Q: A binder has to repay the cost of stripping water from a site that mixes charged, polar and oily side chains. How can a nanobody do that on this topology modulation protein from Bacilli?

The target sequence is MRKIILIGSGGSGKSTLARAMGKKLGYPVDHLDTLLWRPNWEAVSREEQRQIQHMLTSRDTWIIDGNYGGTLDLRIKAADTIIFLDLPRTICLYRALKRTWRYRKTGRPDMAADCPEKLSFDFLKWIWRFPIDKRPSILSTLKATSDKQIIHLTSRRAVKQFLQSLPEA

The starting nanobody is QVQLQESGGGLVQSGGSLRLSCAASRNISNINLMGWYRQAPGNQRELVASILKSGIEVYVDSVKGRFTISRDIAENTVYLQMNSLNPEDTAVYYCKGLPSIFGLPYLYWGKGTQVTVSS

Here is the predicted structure of the unmutated complex.
Amino acid sequence: MRKIILIGSGGSGKSTLARAMGKKLGYPVDHLDTLLWRPNWEAVSREEQRQIQHMLTSRDTWIIDGNYGGTLDLRIKAADTIIFLDLPRTICLYRALKRTWRYRKTGRPDMAADCPEKLSFDFLKWIWRFPIDKRPSILSTLKATSDKQIIHLTSRRAVKQFLQSLPEA
Amino acid sequence: QVQLQESGGGLVQSGGSLRLSCAASRNISNINLMGWYRQAPGNQRELVASILKSGIEVYVDSVKGRFTISRDIAENTVYLQMNSLNPEDTAVYYCKGLPSIFGLPYLYWGKGTQVTVSS
Repeated sequence: MRKIILIGSGGSGKSTLARAMGKKLGYPVDHLDTLLWRPNWEAVSREEQRQIQHMLTSRDTWIIDGNYGGTLDLRIKAADTIIFLDLPRTICLYRALKRTWRYRKTGRPDMAADCPEKLSFDFLKWIWRFPIDKRPSILSTLKATSDKQIIHLTSRRAVKQFLQSLPEA
Repeated sequence: QVQLQESGGGLVQSGGSLRLSCAASRNISNINLMGWYRQAPGNQRELVASILKSGIEVYVDSVKGRFTISRDIAENTVYLQMNSLNPEDTAVYYCKGLPSIFGLPYLYWGKGTQVTVSS
């Protein structure tokens, strides 16, 4: 595996796994979920998204942490491996809430007070609805993909075992 | 609040140069993408250039070779060097920032700065 995409819900640990894989394999890691999360993809224009992905996928080796979306077809076409972190929504939600609580205790007071409550709620709602709104189309796409290595991880233990199985660079 | 402060706009003759800057408030330490959009009267806001924290640069075709984006990650500041300006570059230029606050992405826009290129 040389050209790897990771997909999954917020709170699934995608970014953590992507960074750990990048360290073990010696591959560059890019986290697109923080750029492309907005429900209507207005955070980054379609032209920006295409140019960013073209630049990133033109490299010899790469790990891209990014969800299924309007531009996922470009990443799937360029990738040799797709990793789906398919953890239960309750685990994902718990981890997101725990992470938010820790940041409120350790973050700057002015930043915590400035965080829009609606955007935080929208993110938690997105996690809860992921098995309804996103997971079915992801599974359908993965089932239709015949020329890629598919790695479907459904538990924290499976993720740990997978990471331990990777060669060190 | 998170604020983006633009500066460097103004009036310039065709063929001239301007340098725009945009600083994010210092209480934001991790901005994954910063960049510039522009809007001419009667048009939609369009991409000009953006830069990822990783250093990857994105440009719209009409400015490639003329504009250069750069970033000071330590100061959370993005710069747009605009050379060989022509009247079609006249627009309000908006700074865009995508900070990650508590692991969540947010989108922030500046108030805009006018760039006017006279023929």

A: It needs to cover oily groups while giving buried polar ones partners, and at the outset it has no reliably predicted pose. All structures and binding outcomes here are computed, not measured. Numbering runs sequentially along each chain, not by an antibody scheme.

Q: The first trial changes the binder's L to F at position 33, V to H at 58 and G to A at 103. Should I worry about binding?

A: Yes, it is predicted to worsen, so the start remains the working design. The edits span the three binding loops, CDR1, CDR2 and CDR3, but neither version docks convincingly enough to show why.

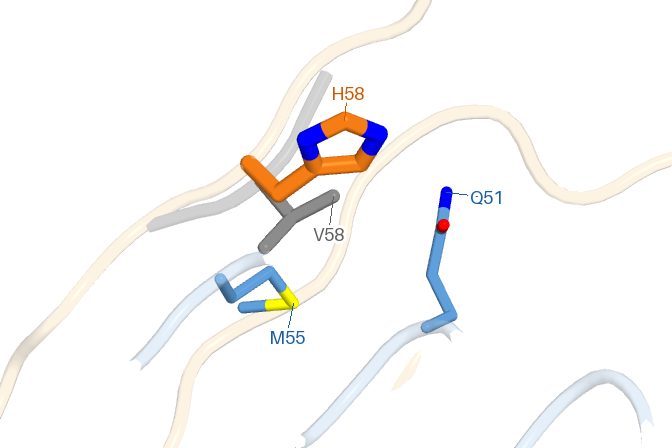
V to H at position 58 near target Q51 and M55, with the old binder laid onto the new pose, the old side chain gray, the new orange and target residues blue. These views use one predicted model apiece and draw its polar contacts as dashes; the discussion ignores those that don't recur across predictions.

Q: In CDR3, do I to V at position 101, P to L at 105 and Y to D at 106 weaken or strengthen the grip?

A: They weaken the predicted grip and are dropped. The placement is still too uncertain for contacts to explain it.

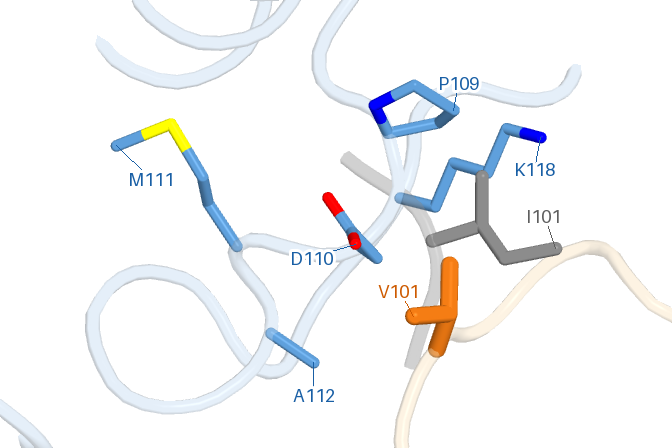
I to V at position 101, near target P109, D110 and M111.

Q: Do N to D at position 27, S to D at 50 and K to R at 96 help or hurt?

A: They hurt predicted binding and are discarded. CDR1 and CDR2 each gain an acid while CDR3 keeps its charge, but no dependable pose ties that to the loss.

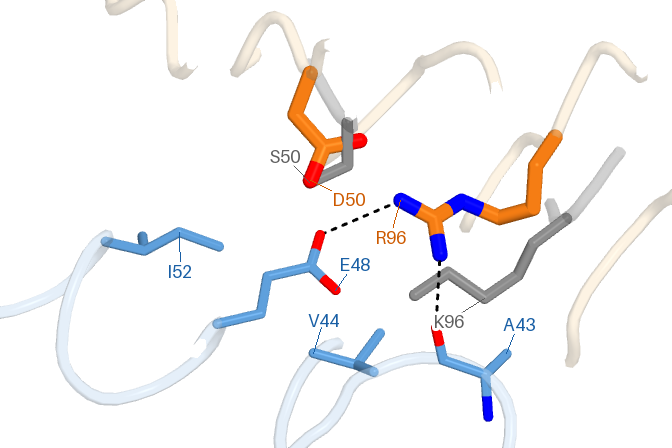
K to R at position 96 and S to D at 50, near target V44, E48 and I52.

Q: Might I to V at position 101 with G to F at 103 damage binding?

A: Yes, it is expected to worsen, so the start stays. CDR3 trades a flexible glycine for a bulky ring and loses a carbon at 101, with no trustworthy contacts to interpret.

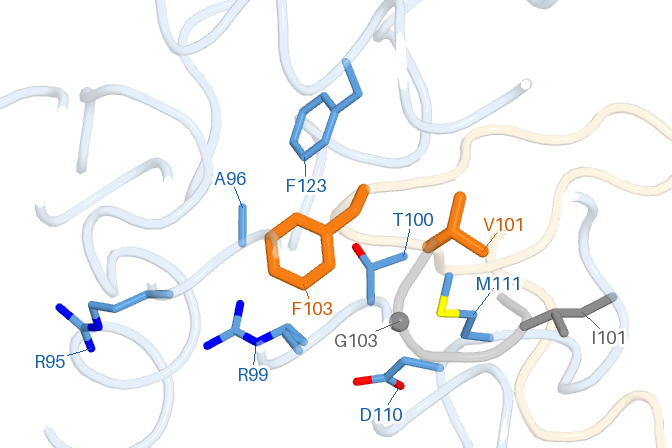
G to F at position 103 and I to V at 101 near target R99, M111 and F123, with the old binder laid onto the new pose.

Q: Is the grip weaker or stronger with I to V at position 56, P to K at 99 and F to P at 102?

A: Stronger, by prediction, and this becomes the working design. A credible pose emerges: V56 in CDR2 rests on target L56, while in CDR3 K99 forms a salt bridge with target E117 and P102 lies against target W37 and F123. Proline's ring suits aromatic faces, and relocating a proline may reshape the loop, though no edit can be credited alone.

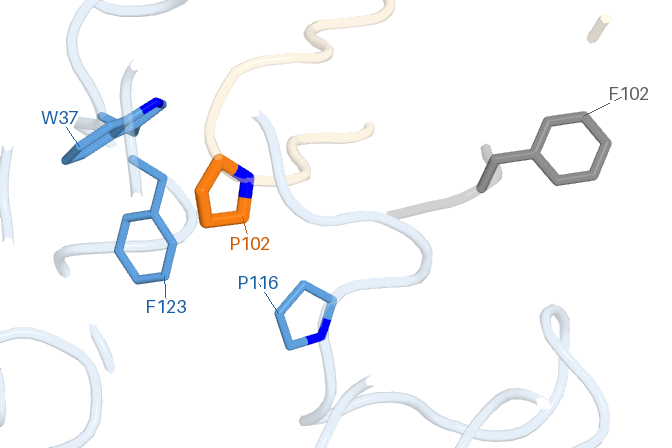
F to P at position 102 near target W37, P116 and F123, with the old binder laid onto the new pose.

Q: Does K to R at position 96 with I to V at 101 help or hurt?

A: It helps predicted binding, and both CDR3 edits are kept. R96 retains lysine's salt bridge to target E48, perhaps with better geometry from its broad charged head. V101 still touches target P116 but lets go of E117. Binder L33 also gains contact with target I52, and framework Y37 now touches and hydrogen-bonds to target S45. Both edits appear in earlier losing trials, so context seems to matter.

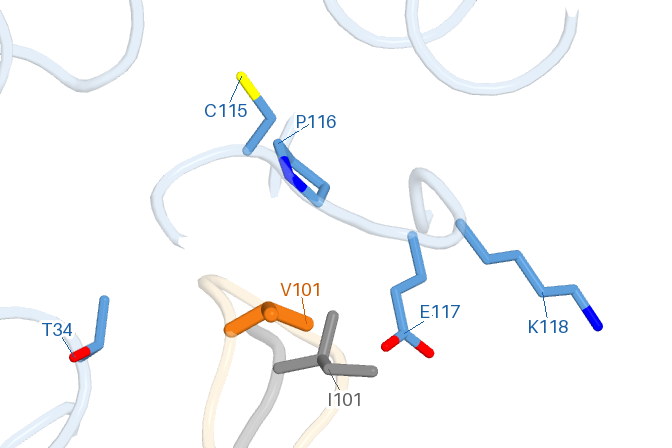
I to V at position 101, near target P116 and E117.

Q: Should I worry about S to T at position 100, G to F at 103 and L to S at 104?

A: No, predicted binding is about the same, and the working design stays. T100 adds contact with target L35, and F103 swaps a backbone hydrogen bond to target S120 for packing against W37 and W126. However, position 104 gives up target L119 and S120 for a backbone hydrogen bond to N40, and binder V101 leaves target P116. These CDR3 gains and losses may cancel.

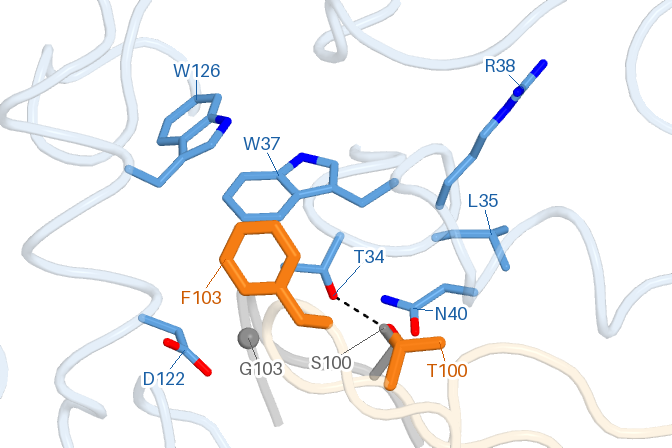
G to F at position 103 and S to T at 100, near target T34, W37, N40 and W126.

Q: Do L to Y at position 52 and P to L at 105 loosen or tighten the grip?

A: They loosen the predicted grip greatly and are dropped. Beforehand, L52 in CDR2 meets target I52 and L56, and P105 in CDR3 meets target P39 and N40; afterward there is no reliable pose. Tyrosine may crowd the oily patch, or the loop may need proline's stiffness.

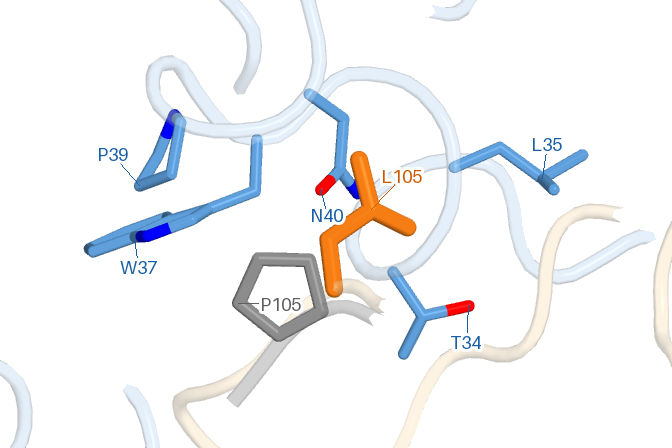
P to L at position 105 near target P39 and N40, with the variant laid onto the earlier pose.

Q: Do R to L at position 96 and L to M at 107 help or hurt?

A: They hurt badly in the prediction, leaving no clear docking, and are rejected. Binder L107 only grazes target A43, so the likelier cause is that leucine cannot replace R96's salt bridge to target E48.

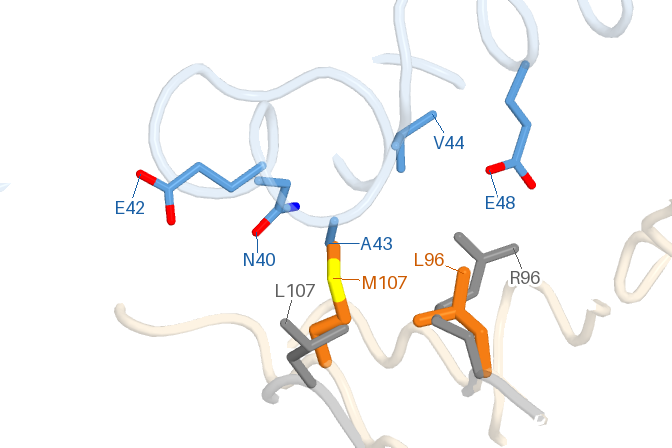
L to M at position 107 and R to L at 96 near target A43 and E48, with the variant laid onto the earlier pose.

Q: Could V to E at position 58 and L to Y at 104 wreck binding?

A: Yes, predicted binding falls sharply and the placement becomes uncertain, so neither stays. V58 in CDR2 sits against target Q51, I52 and M55, where burying a charge is probably costly. Tyrosine may also fit poorly where binder L104 meets target L119 and S120.

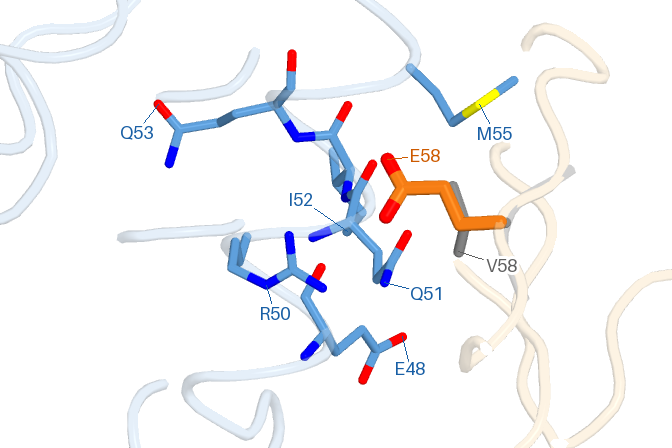
V to E at position 58 near target Q51, I52 and M55, with the variant laid onto the earlier pose.

Q: Do S to H at position 54 and L to N at 98 weaken or strengthen the hold?

A: They weaken the modelled hold greatly and are discarded. S54 in CDR2 hydrogen-bonds to target D30, and L98 in CDR3 brushes target L35, N40 and V44; the variant has no settled pose. Histidine may be too large for that bond, or asparagine too polar for leucine's place.

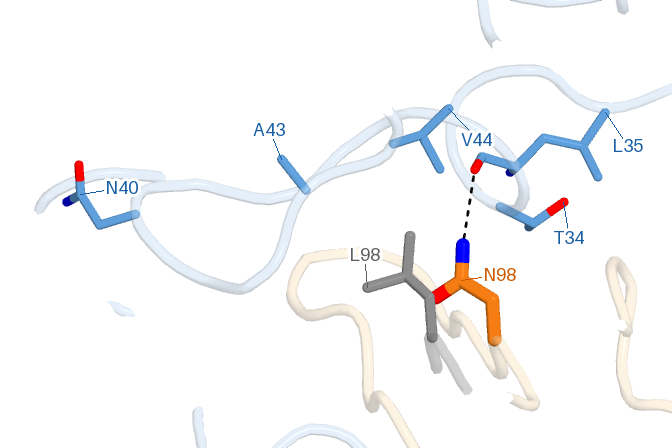
L to N at position 98, near target L35, N40 and V44.

Q: Does E to N at position 57 with K to D at 99 help or hurt?

A: It hurts predicted binding and is dropped. Either residue at 57 only skims target M55, and position 99 has no lasting contact in either design, despite its earlier salt bridge. Yet the pose shifts, parting binder Y37 from target S45 and binder L47 from target E47. Repulsion between the new aspartate and target E117 is one possible cause.

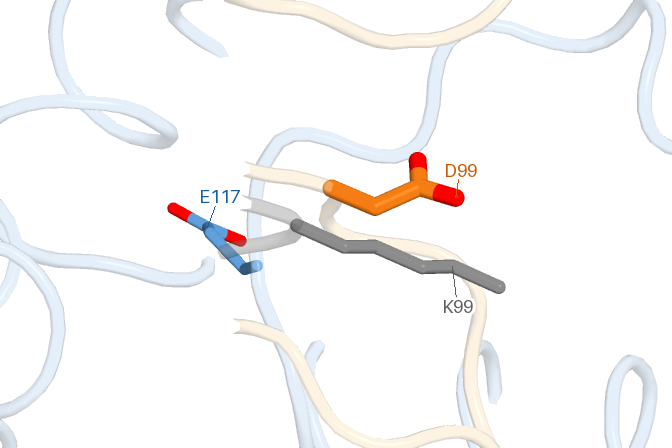
K to D at position 99, near target E117.

Q: Are S to K at position 50, S to H at 54 and Y to Q at 59 cause for concern?

A: Yes, binding is predicted to be far worse, with no convincing pose, so these CDR2 edits go. The serines hydrogen-bond to target E48 and D30 respectively, while Y59 lightly touches target Q51. Lysine could in principle pair with an acid, so lack of room may be the trouble.

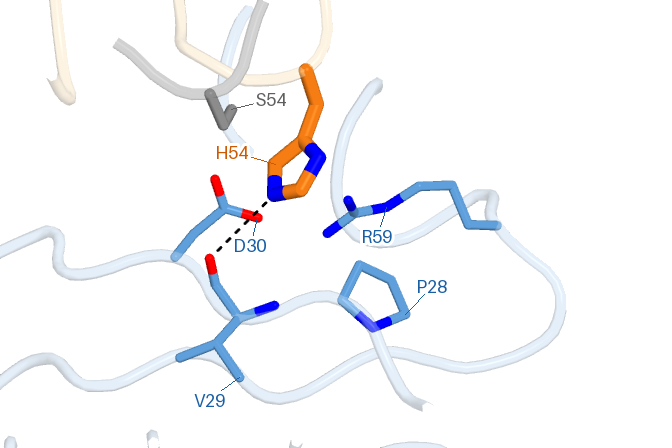
S to H at position 54, near target D30 and R59.

Q: Is the grip weaker or stronger with S to K at position 54 and L to V at 98?

A: Much weaker, as modelled, and neither is kept. Position 54 trades target D30 for a hydrogen bond to the target's V29 backbone, while 98 stays marginal. The pose moves, and CDR3 loses contacts with target F123, S120 and P39. The long lysine may push the binder out of place.

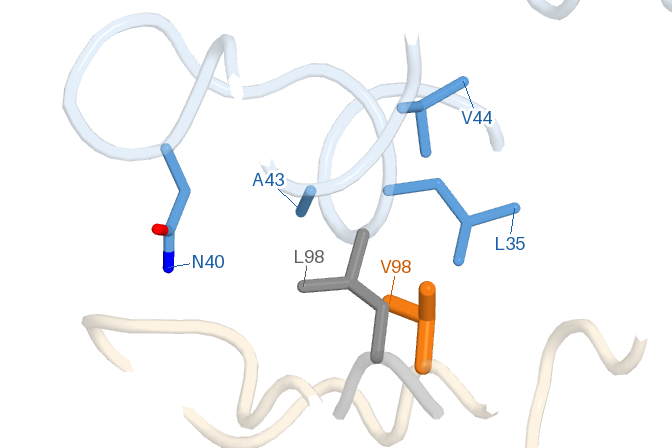
L to V at position 98, near target A43 and V44.

Q: Do L to I at position 33, L to Y at 52 and R to Y at 96 help or hurt?

A: They hurt predicted binding severely and are rejected, with no dependable pose remaining. L33 in CDR1 nestles among target L35, V44, E48 and I52, where different branching may fit poorly. The tyrosines add bulk beside target I52 and L56 and remove the salt bridge to target E48, so any of these edits could contribute.

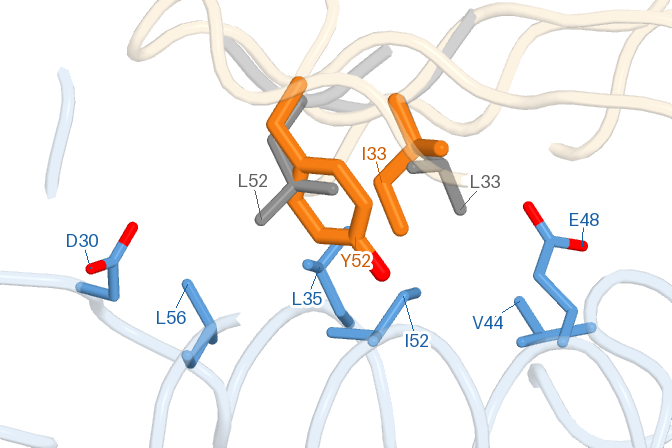
L to Y at position 52 and L to I at 33 near target L35, I52 and L56, with the variant laid onto the earlier pose.

Q: Should I worry about R to E at position 96, K to L at 99 and V to T at 101?

A: Yes, computed binding is far worse and docking becomes unclear, so the working design stands. Binder K99 has no stable contact to lose, and threonine adds polarity where V101 meets target P116. The likeliest culprit is an acid replacing the partner of target E48.

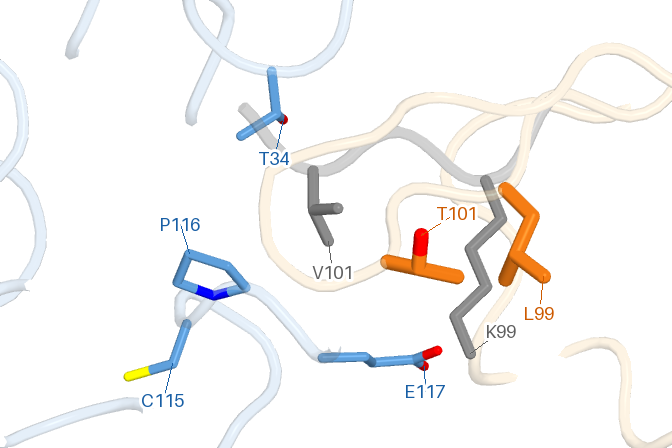
V to T at position 101 and K to L at 99 near target P116 and E117, with the variant laid onto the earlier pose.

Q: Do G to F at position 103 and Y to F at 106 weaken or strengthen the grip?

A: They strengthen the predicted grip, and both are kept. F103 exchanges glycine's backbone hydrogen bond to target S120 for packing against target W37, D122, F123 and W126, plausibly burying that aromatic cluster. F106 reaches target D114, whereas tyrosine has no consistent partner. Binder P105 gains target A43, though binder Y37 and L104 lose packing against target E48 and S120 respectively. Neither edit is tested alone.

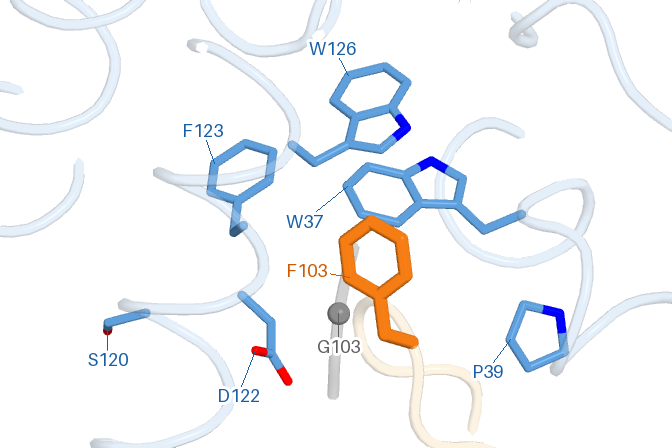
G to F at position 103, near target W37, D122, F123 and W126.

Q: Which design is best overall?

A: This working design, predicted to bind far better than the start, with moderate confidence in its interface. It carries V56, R96, K99, V101, P102, F103 and F106.

Its sequence is QVQLQESGGGLVQSGGSLRLSCAASRNISNINLMGWYRQAPGNQRELVASILKSGVEVYVDSVKGRFTISRDIAENTVYLQMNSLNPEDTAVYYCRGLKSVPFLPFLYWGKGTQVTVSS

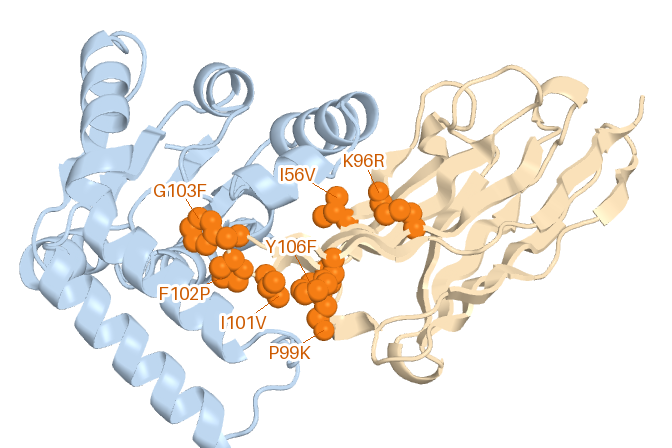
The whole final complex, with the target pale blue, the binder pale orange and side chains that differ from the start as orange spheres.

Q: What does this target want from a binder?

A: The predictions favor a positive charge at binder position 96, supported by hydrogen bonds from Y37 and S50, all directed at target E48. Beside it, the binder's aliphatic L33, L52, V56 and V58 cover the oily patch around target I52 and L56, while its small S54 bonds to target D30.

In CDR3, they favor proline at 102 and phenylalanine at 103 against the target's aromatic cluster, with nonpolar L104, P105 and F106 meeting target L119, P39 and D114 respectively. F103 appears in losing, neutral and winning trials, so its value seems to depend on the surrounding loop.

They disfavor removing the charge at 96, enlarging 50, 52 or 54, and placing an acid at 58 or 99. Because every trial combines edits, each of these preferences remains an inference.